Researcher: The target is a lactococcin 972 family bacteriocin from Streptomyces, possibly just one domain of it: MQIKRSIKLSIAAGALVAGMATPALATTIGVGGGTWDYGVSSSTVRSNYFHQTRCHGSSVEGQYYDSSGNVAANDWARASANAASFGNQAWWRNTC

The starting design is a 72-residue minibinder: SRFNLEGPDEDGMVDLDGGMEMALALAERHPELREIVEELMEEQAEAEARGDERRANKIQHFIVRAAKEFAA

Predicted starting complex, target first:
Amino acid sequence: MQIKRSIKLSIAAGALVAGMATPALATTIGVGGGTWDYGVSSSTVRSNYFHQTRCHGSSVEGQYYDSSGNVAANDWARASANAASFGNQAWWRNTC
Amino acid sequence: SRFNLEGPDEDGMVDLDGGMEMALALAERHPELREIVEELMEEQAEAEARGDERRANKIQHFIVRAAKEFAA
């Protein structure tokens, strides 16, 4: 039996294109009133989130979980981990 | 639920490499993982039906983590 359920919040891996929706290697987009910069390299998964006015955070799942913890407004929240063979994820929040 | 869903409680997430698709493929071939994944997907569908996006995202994270631990 084949499971055909669509992945709800997934940016599929694909060709790296300059600009928005850069899959797999690096992407920078505006979300939640902040700037979210995330990606995976051959060895590292990272998630960086900046918010000018709110306490915020970022985290990743790779070979292990890493979190920036709560970061004050107007600073970068940074998280990184060694990349797993699959199941690498990046996360952001604009609340603490 | 027999699962204690501890993990990220974040506003948004991205699956960087199709990890959910990999977890589903492994589950189709491995009955022990399949049982876990099917139960979690049912819970995820219930959360989605009531609009609980944070819980649905947390469940997806746990599905992928379960597959990674199974494959390790």
């Amino acid at each position: 039996m084949q499971i055909k359920r669509s992945i709800k919040l997934s940016i599929a891996a694909g060709a790296l294109v300059a600009g928005m929706a850069t899959p797999a290697l690096a992407t920078t987009i505006g979300v939640g009133g902040g700037t979210w910069d995330y990606g995976v390299s051959s060895s590292t998964v990272r998630s960086n989130y900046f918010h000018q006015t709110r306490c915020h955070g970022s985290s990743v799942e790779g070979q292990y979980y890493d979190s920036s913890g709560n970061v004050a407004a107007n600073d970068w929240a940074r998280a990184s981990a060694n990349a797993a063979s699959f199941g690498n994820q990046a996360w952001w929040r604009n609340t603490c | 639920s027999r699962f204690n869903l501890e993990g990220p409680d974040e506003d948004g997430m991205v699956d960087l490499d199709g990890g959910m698709e990999m977890a589903l493929a492994l589950a189709e071939r491995h009955p022990e993982l399949r049982e876990i994944v099917e139960e979690l997907m049912e819970e995820q569908a219930e959360a989605e039906a009531r609009g609980d996006e944070r819980r649905a995202n947390k469940i997806q994270h746990f599905i992928v983590r379960a597959a990674k631990e199974f494959a390790a």

Where do they meet?

Modeller: The binder's first strand pairs backbone to backbone with the target's strand around Ala90 and Trp92. The loop that follows lies against the target's Asn88, and the binder's third helix covers the target's Phe86, Trp91 and Glu61. All structures and binding effects here are computed estimates, with no experimental test behind them.

Researcher: What happens with tryptophan in place of Gly12, methionine in place of Asp15 and histidine in place of Gly19?

Modeller: Predicted binding is greatly reduced, and the starting design remains the current lead. The binder's Gly12 originally pairs with the backbone of the target's Trp92, while the other two only graze the target. This candidate has no reliable placement, so I cannot single out a cause.

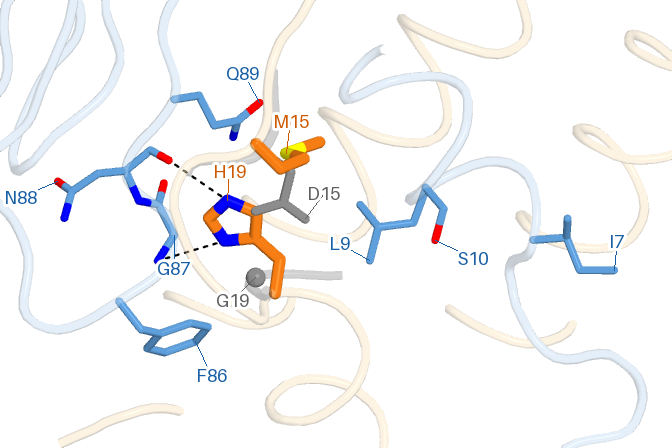
Methionine in place of Asp15 and histidine in place of Gly19 near the target's Phe86 to Gln89, with old side chains gray, new ones orange and target residues blue. These views use one predicted model apiece and draw its polar contacts as dashes; the discussion ignores those that don't recur across predictions.

Researcher: And aspartate in place of Leu16?

Modeller: It is inferior by the score. This loop leucine rests against the target's Tyr38, Val40 and Gln89 and makes a backbone hydrogen bond with Asn88. With aspartate, no dependable binding mode emerges, plausibly because a charge suits that largely nonpolar patch poorly.

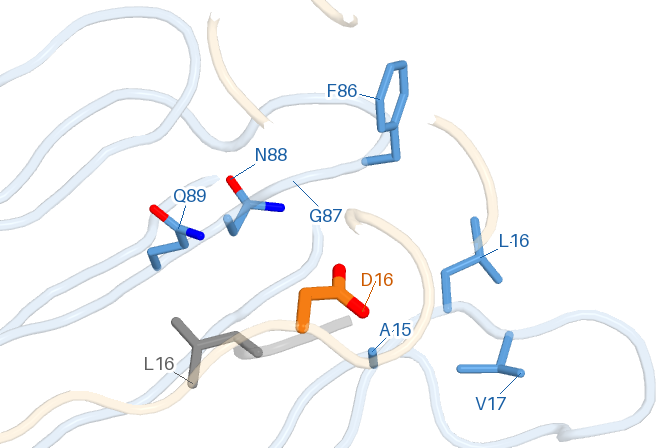
Aspartate in place of Leu16, with the target's Phe86 to Gln89.

Researcher: What about tyrosine in place of Ala56, in the third helix?

Modeller: Predicted binding is essentially unchanged. Alanine brushes the target's Lys8, whereas tyrosine reaches its Lys4 as the binder shifts. The new contact brings no evident benefit, and the current lead stands.

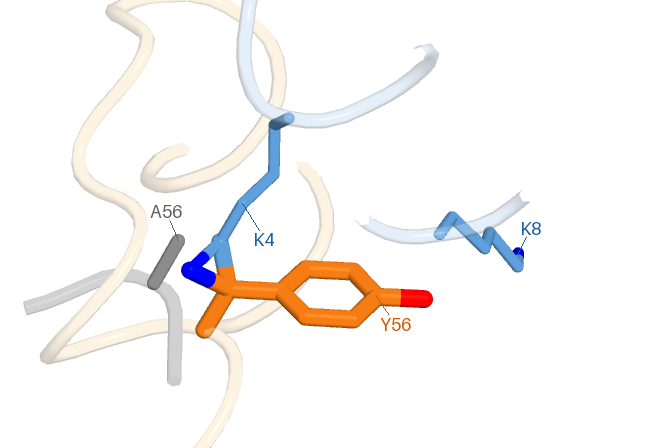
Tyrosine in place of Ala56, with the target's Lys4 and Lys8.

Researcher: How does phenylalanine in place of Met22 fare?

Modeller: It is predicted to be harmless but no help, and is not kept. Both side chains lean from the first helix onto the target's Phe86, so an aromatic partner seems to offer no advantage there.

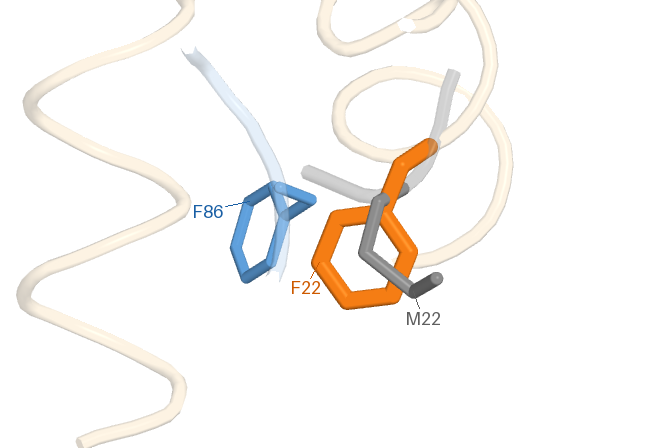
Phenylalanine in place of Met22, with the target's Phe86.

Researcher: And glutamate in place of Pro8?

Modeller: That outperforms in silico and becomes the current lead. Proline lies against the target's Tyr65 and Trp91; glutamate instead hydrogen-bonds through its backbone to the target's Asn94. The binder's Asp9 gains a salt bridge to the target's Arg54, while the binder's Glu10 leaves Ser59, Trp91 and Arg93. Removing proline's rigid ring may let this loop rearrange.

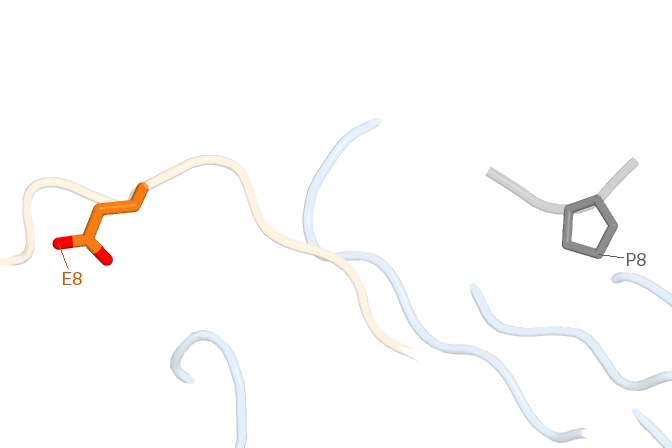
Glutamate in place of Pro8, with the old binder laid onto the new pose and no target residue near enough to draw.

Researcher: What does threonine in place of Leu16 do?

Modeller: It is far inferior by the score. Leucine's contacts with the target's Tyr38 and Val40 give way to a complex that cannot be modelled with confidence. Together with aspartate, this suggests the patch needs a longer, nonpolar side chain.

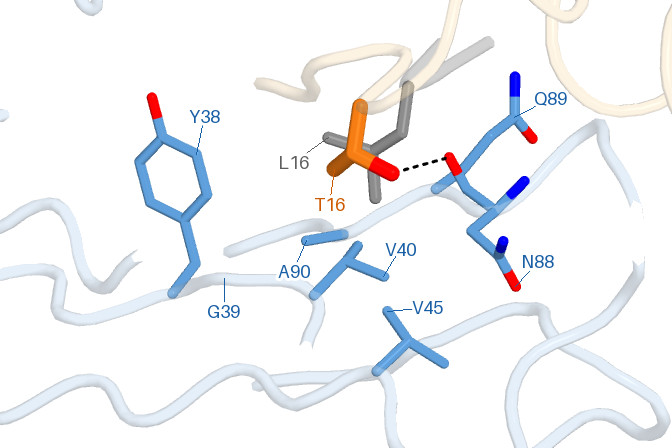
Threonine in place of Leu16, with the target's Tyr38, Val40 and Asn88.

Researcher: And leucine in place of Met13, on the strand?

Modeller: Predicted binding is about the same, so methionine stays. Either hydrophobic side chain sits against the target's Gln89 and Trp91, although the binder's preceding loop loses hydrogen bonds to the target's Arg54 and Gly32.

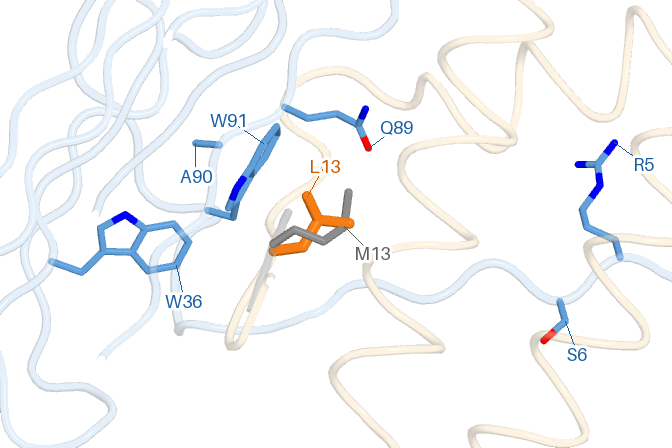
Leucine in place of Met13, with the target's Gln89 and Trp91.

Researcher: What about phenylalanine in place of both Lys58 and His61, with glycine in place of Ala71?

Modeller: The candidate underperforms in silico and is dropped. The binder's Phe61 covers the target's Glu61, Tyr65 and Trp91 as histidine does, but cannot hydrogen-bond to the glutamate. Position 58 stays peripheral, and the binder's Ala67 and position 71 lose touch with the target's Phe86. Glycine may also loosen the helix, but these effects cannot be separated.

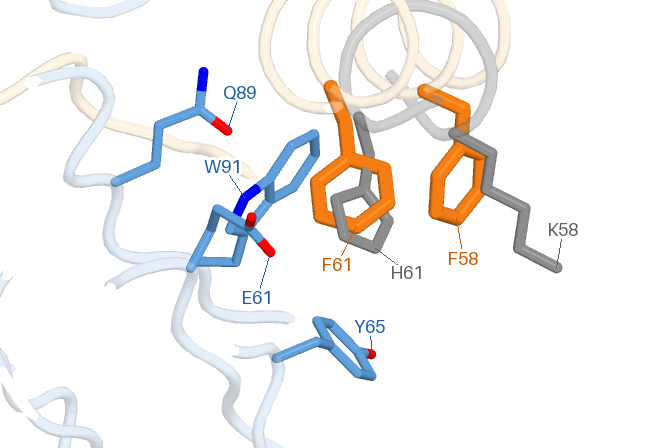
Phenylalanine in place of His61 and Lys58, with the target's Glu61, Tyr65 and Trp91.

Researcher: How about tryptophan in place of Glu10?

Modeller: Predicted binding is improved, making this the current lead. Glutamate touches the target's Gly32, Trp92 and Asn94. In a shifted pose, tryptophan spreads over the target's Gly57 to Ser59 and Trp91 to Arg93, and hydrogen-bonds to Tyr65. Small residues there probably leave room for its broad ring. The binder's Glu8 also trades Asn94 for hydrogen bonds to the target's Tyr65 and Ser67 and a salt bridge to Arg93.

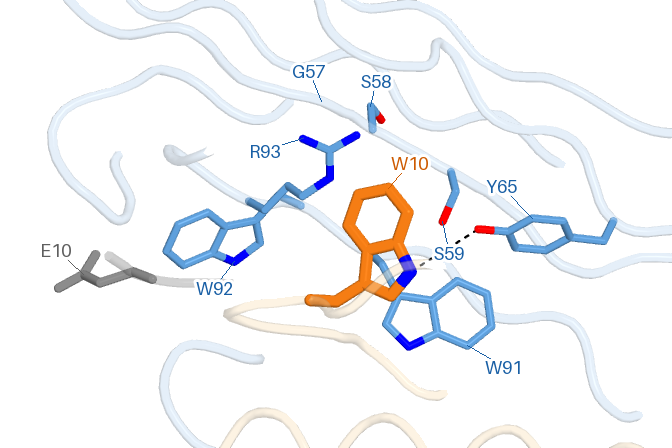
Tryptophan in place of Glu10, with the old binder laid onto the new pose, beside the target's Gly57 to Ser59, Tyr65 and Trp91 to Arg93.

Researcher: And glutamine in place of Met22 with leucine in place of His61?

Modeller: The pair is superior by the score, and both carry forward. Glutamine keeps methionine's contact with the target's Phe86. Leucine gives up histidine's hydrogen bond to the target's Glu61 but still packs against it, Tyr65 and Trp91. A nonpolar side chain may suit those rings, though neither substitution can take the credit alone.

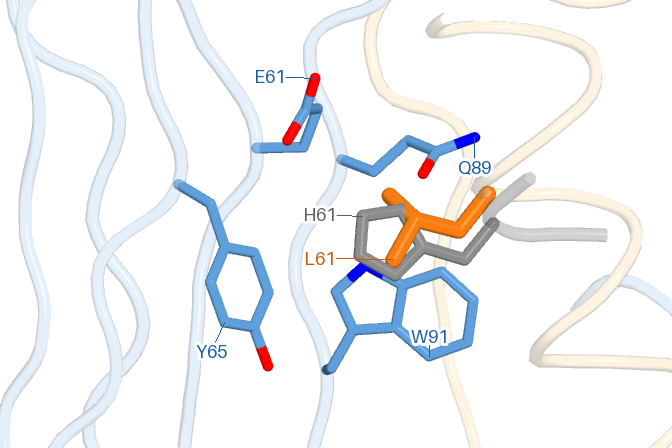
Leucine in place of His61, with the target's Glu61, Tyr65 and Trp91.

Researcher: What of serine in place of Gly12 with glutamine in place of Glu38?

Modeller: Together they are predicted to be very harmful and are set aside. Serine retains the backbone bond to the target's Trp92 and adds packing against it, but the binder's Val14 loses contact with the target's Ala90. Position 38, in the second helix, moves from the target's Met1 to Ile3. Crowding of the paired strands is possible, though the pair leaves the cause open.

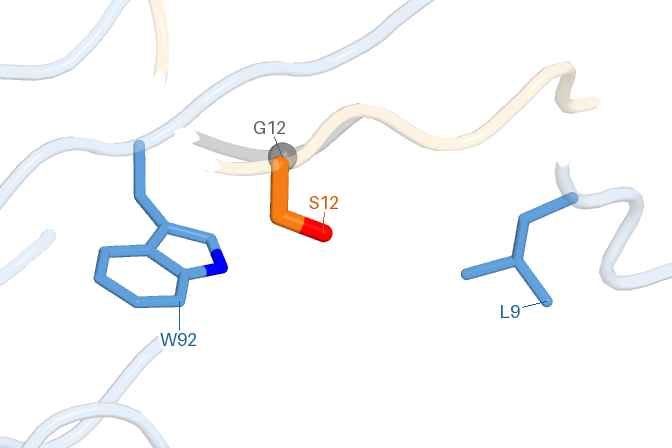
Serine in place of Gly12, with the target's Leu9 and Trp92.

Researcher: And alanine in place of Leu61?

Modeller: Predicted binding is reduced, so leucine stays. Alanine still touches the target's Trp91 but no longer reaches its Glu61 or Tyr65, which suggests this position needs enough bulk to span them.

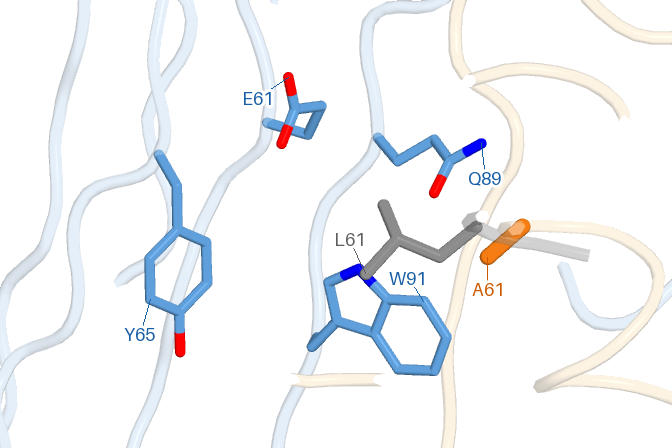
Alanine in place of Leu61, with the target's Glu61, Tyr65 and Trp91.

Researcher: What about arginine in place of Met20, isoleucine in place of Leu26 and arginine in place of Glu69?

Modeller: This candidate outperforms in silico and becomes the current lead. None of the old side chains holds a lasting target contact, nor does either arginine. As the pose shifts, the binder's Ile26 and Ala71 meet the target's Phe86, and the binder's Gln60 gains a hydrogen bond to the target's Gln89. Better enclosure of Phe86 may contribute, but the individual effects are unresolved.

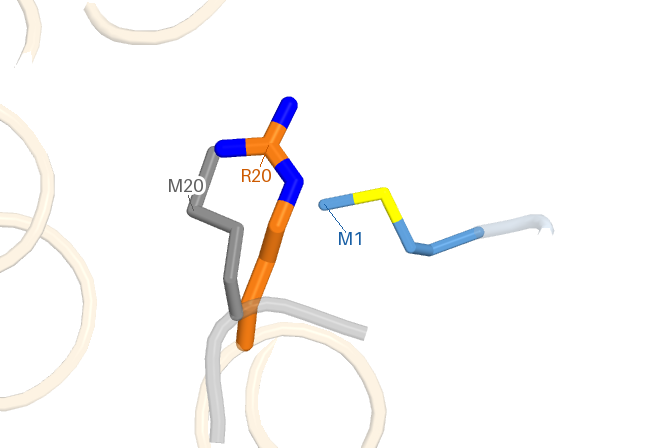
Arginine in place of Met20, with the target's Met1.

Researcher: And lysine in place of Asp17 with tyrosine in place of Gln22?

Modeller: That is much inferior by the score and is not kept. The binder's Asp17 hydrogen-bonds to the target's Asn88 and to the backbone of Gly87 and Asn88. Lysine keeps only a backbone bond to Gly87, while tyrosine touches the target's Phe86 as glutamine does. I suspect the loss of the carboxylate's hydrogen bonds, though tyrosine may share the blame.

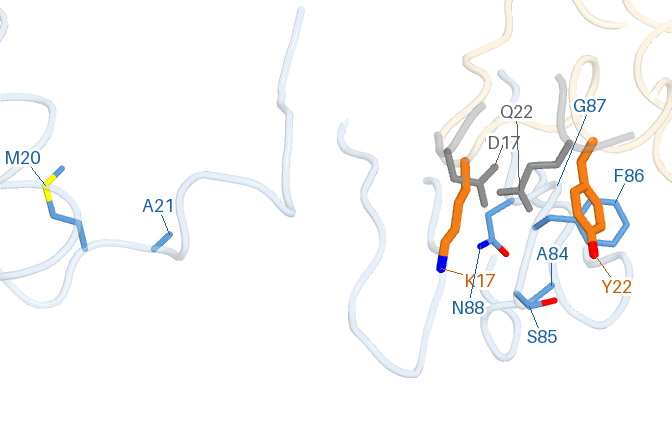
Lysine in place of Asp17 and tyrosine in place of Gln22, with the target's Phe86, Gly87 and Asn88.

Researcher: What does leucine in place of Met13 do in this background?

Modeller: Here it is predicted to be helpful, and it joins the current lead. Leucine keeps methionine's contact with the target's Trp91 but leaves Gln89, which now hydrogen-bonds to the binder's Asp15. Other contacts come and go, so this explanation is tentative. Since the same substitution is neutral earlier, its value apparently depends on its surroundings.

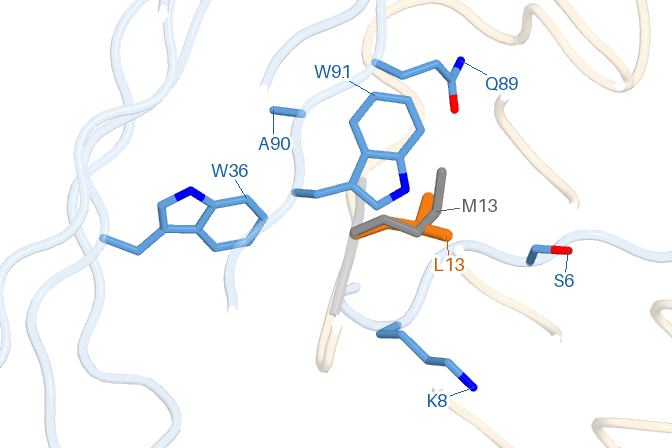
Leucine in place of Met13, with the target's Gln89, Ala90 and Trp91.

Researcher: And aspartate in place of Glu53?

Modeller: Predicted binding is practically unchanged, and glutamate stays. The shorter side chain loses the third helix's salt bridge to the target's Lys8, so that bridge appears dispensable.

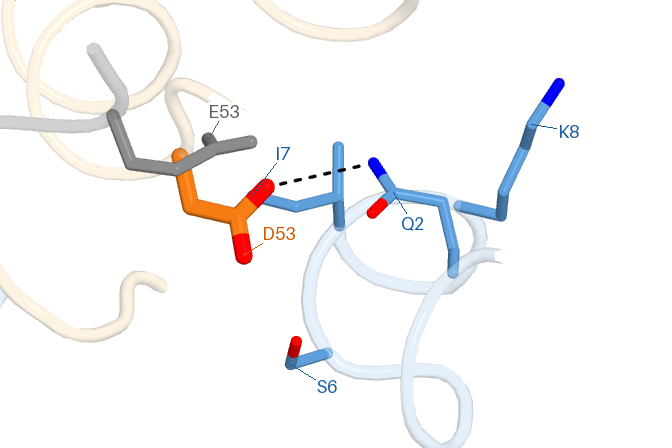
Aspartate in place of Glu53, with the target's Ser6 to Lys8.

Researcher: How does phenylalanine in place of Gly12 fare?

Modeller: It underperforms badly in silico. The backbone bond to the target's Trp92 survives and the ring packs there, but the pose shifts: the binder's Val14 loses the target's Ala90, and its Asp15 loses the target's Gln89. Serine's candidate also loses the Ala90 contact, so I infer that a side chain here disturbs the fit of the strands.

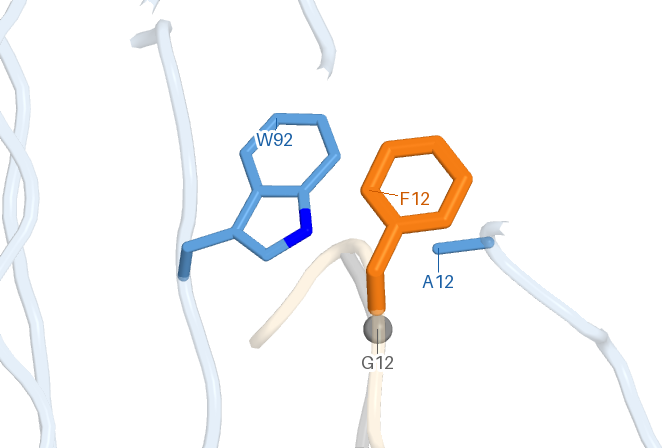
Phenylalanine in place of Gly12, with the target's Ala12 and Trp92.

Researcher: And methionine in place of both Leu13 and Arg20, with phenylalanine in place of Val64?

Modeller: Predicted binding is sharply reduced. The binder's Met13 regains the target's Gln89, and the binder's Asp15 loses it. Position 20 goes from glancing contact to nothing steady, and the binder's Phe64 keeps Gln89 but lacks valine's contact with the target's Gly87. The ring may be too bulky, but it arrives with two reversions, so the cause is uncertain.

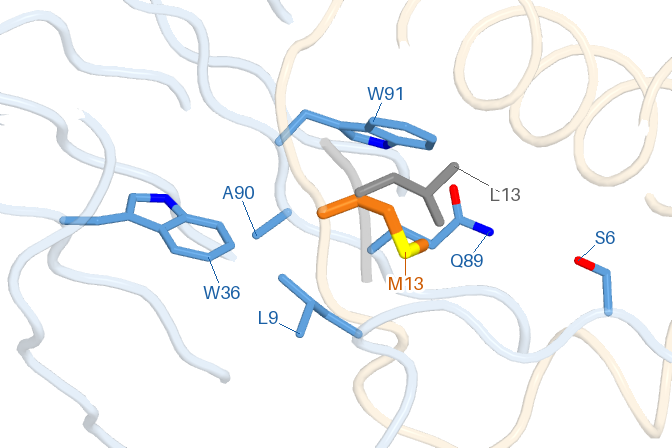
Methionine in place of Leu13, with the target's Gln89, Ala90 and Trp91.

Researcher: Which design comes out best overall?

Modeller: The current lead, which is far superior to the start by the score and has a confidently modelled interface. It carries Glu8, Trp10, Leu13, Arg20, Gln22, Ile26, Leu61 and Arg69.

Its sequence is: SRFNLEGEDWDGLVDLDGGREQALAIAERHPELREIVEELMEEQAEAEARGDERRANKIQLFIVRAAKRFAA

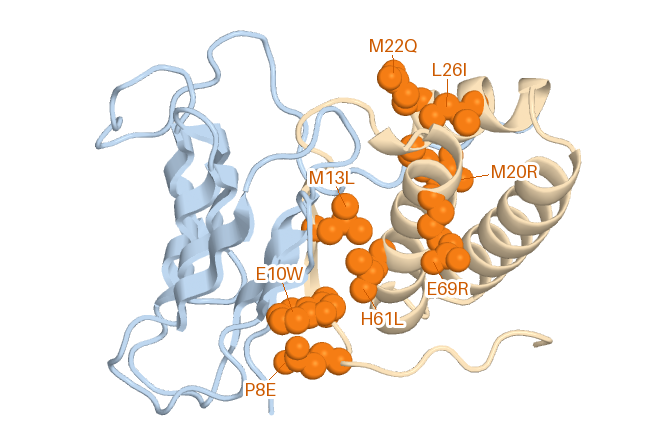
The whole final complex, with the target pale blue, the binder pale orange and side chains that differ from the start as orange spheres.

Researcher: So what does this target want from a binder?

Modeller: The predictions favor a binder strand paired closely with the target's Ala90 and Trp92, with glycine at 12 and hydrophobic residues at 13 and 14. Before the strand, they favor tryptophan at 10 over the target's Gly57 to Ser59, and glutamate at 8 near its Arg93. After it, they favor leucine at 16 against the target's Tyr38 and Val40, and probably aspartate at 17 to hydrogen-bond with its Gly87 and Asn88. Binder position 61 suits a medium-sized nonpolar side chain spanning the target's Glu61, Tyr65 and Trp91, while binder positions 22, 26, 67 and 71 surround the target's Phe86.

The predictions argue against a side chain at binder position 12, a short polar residue at 16 and trimming 61 to alanine. Lysine at 17 and phenylalanine at 64 are also suspect, though each appears only alongside other substitutions.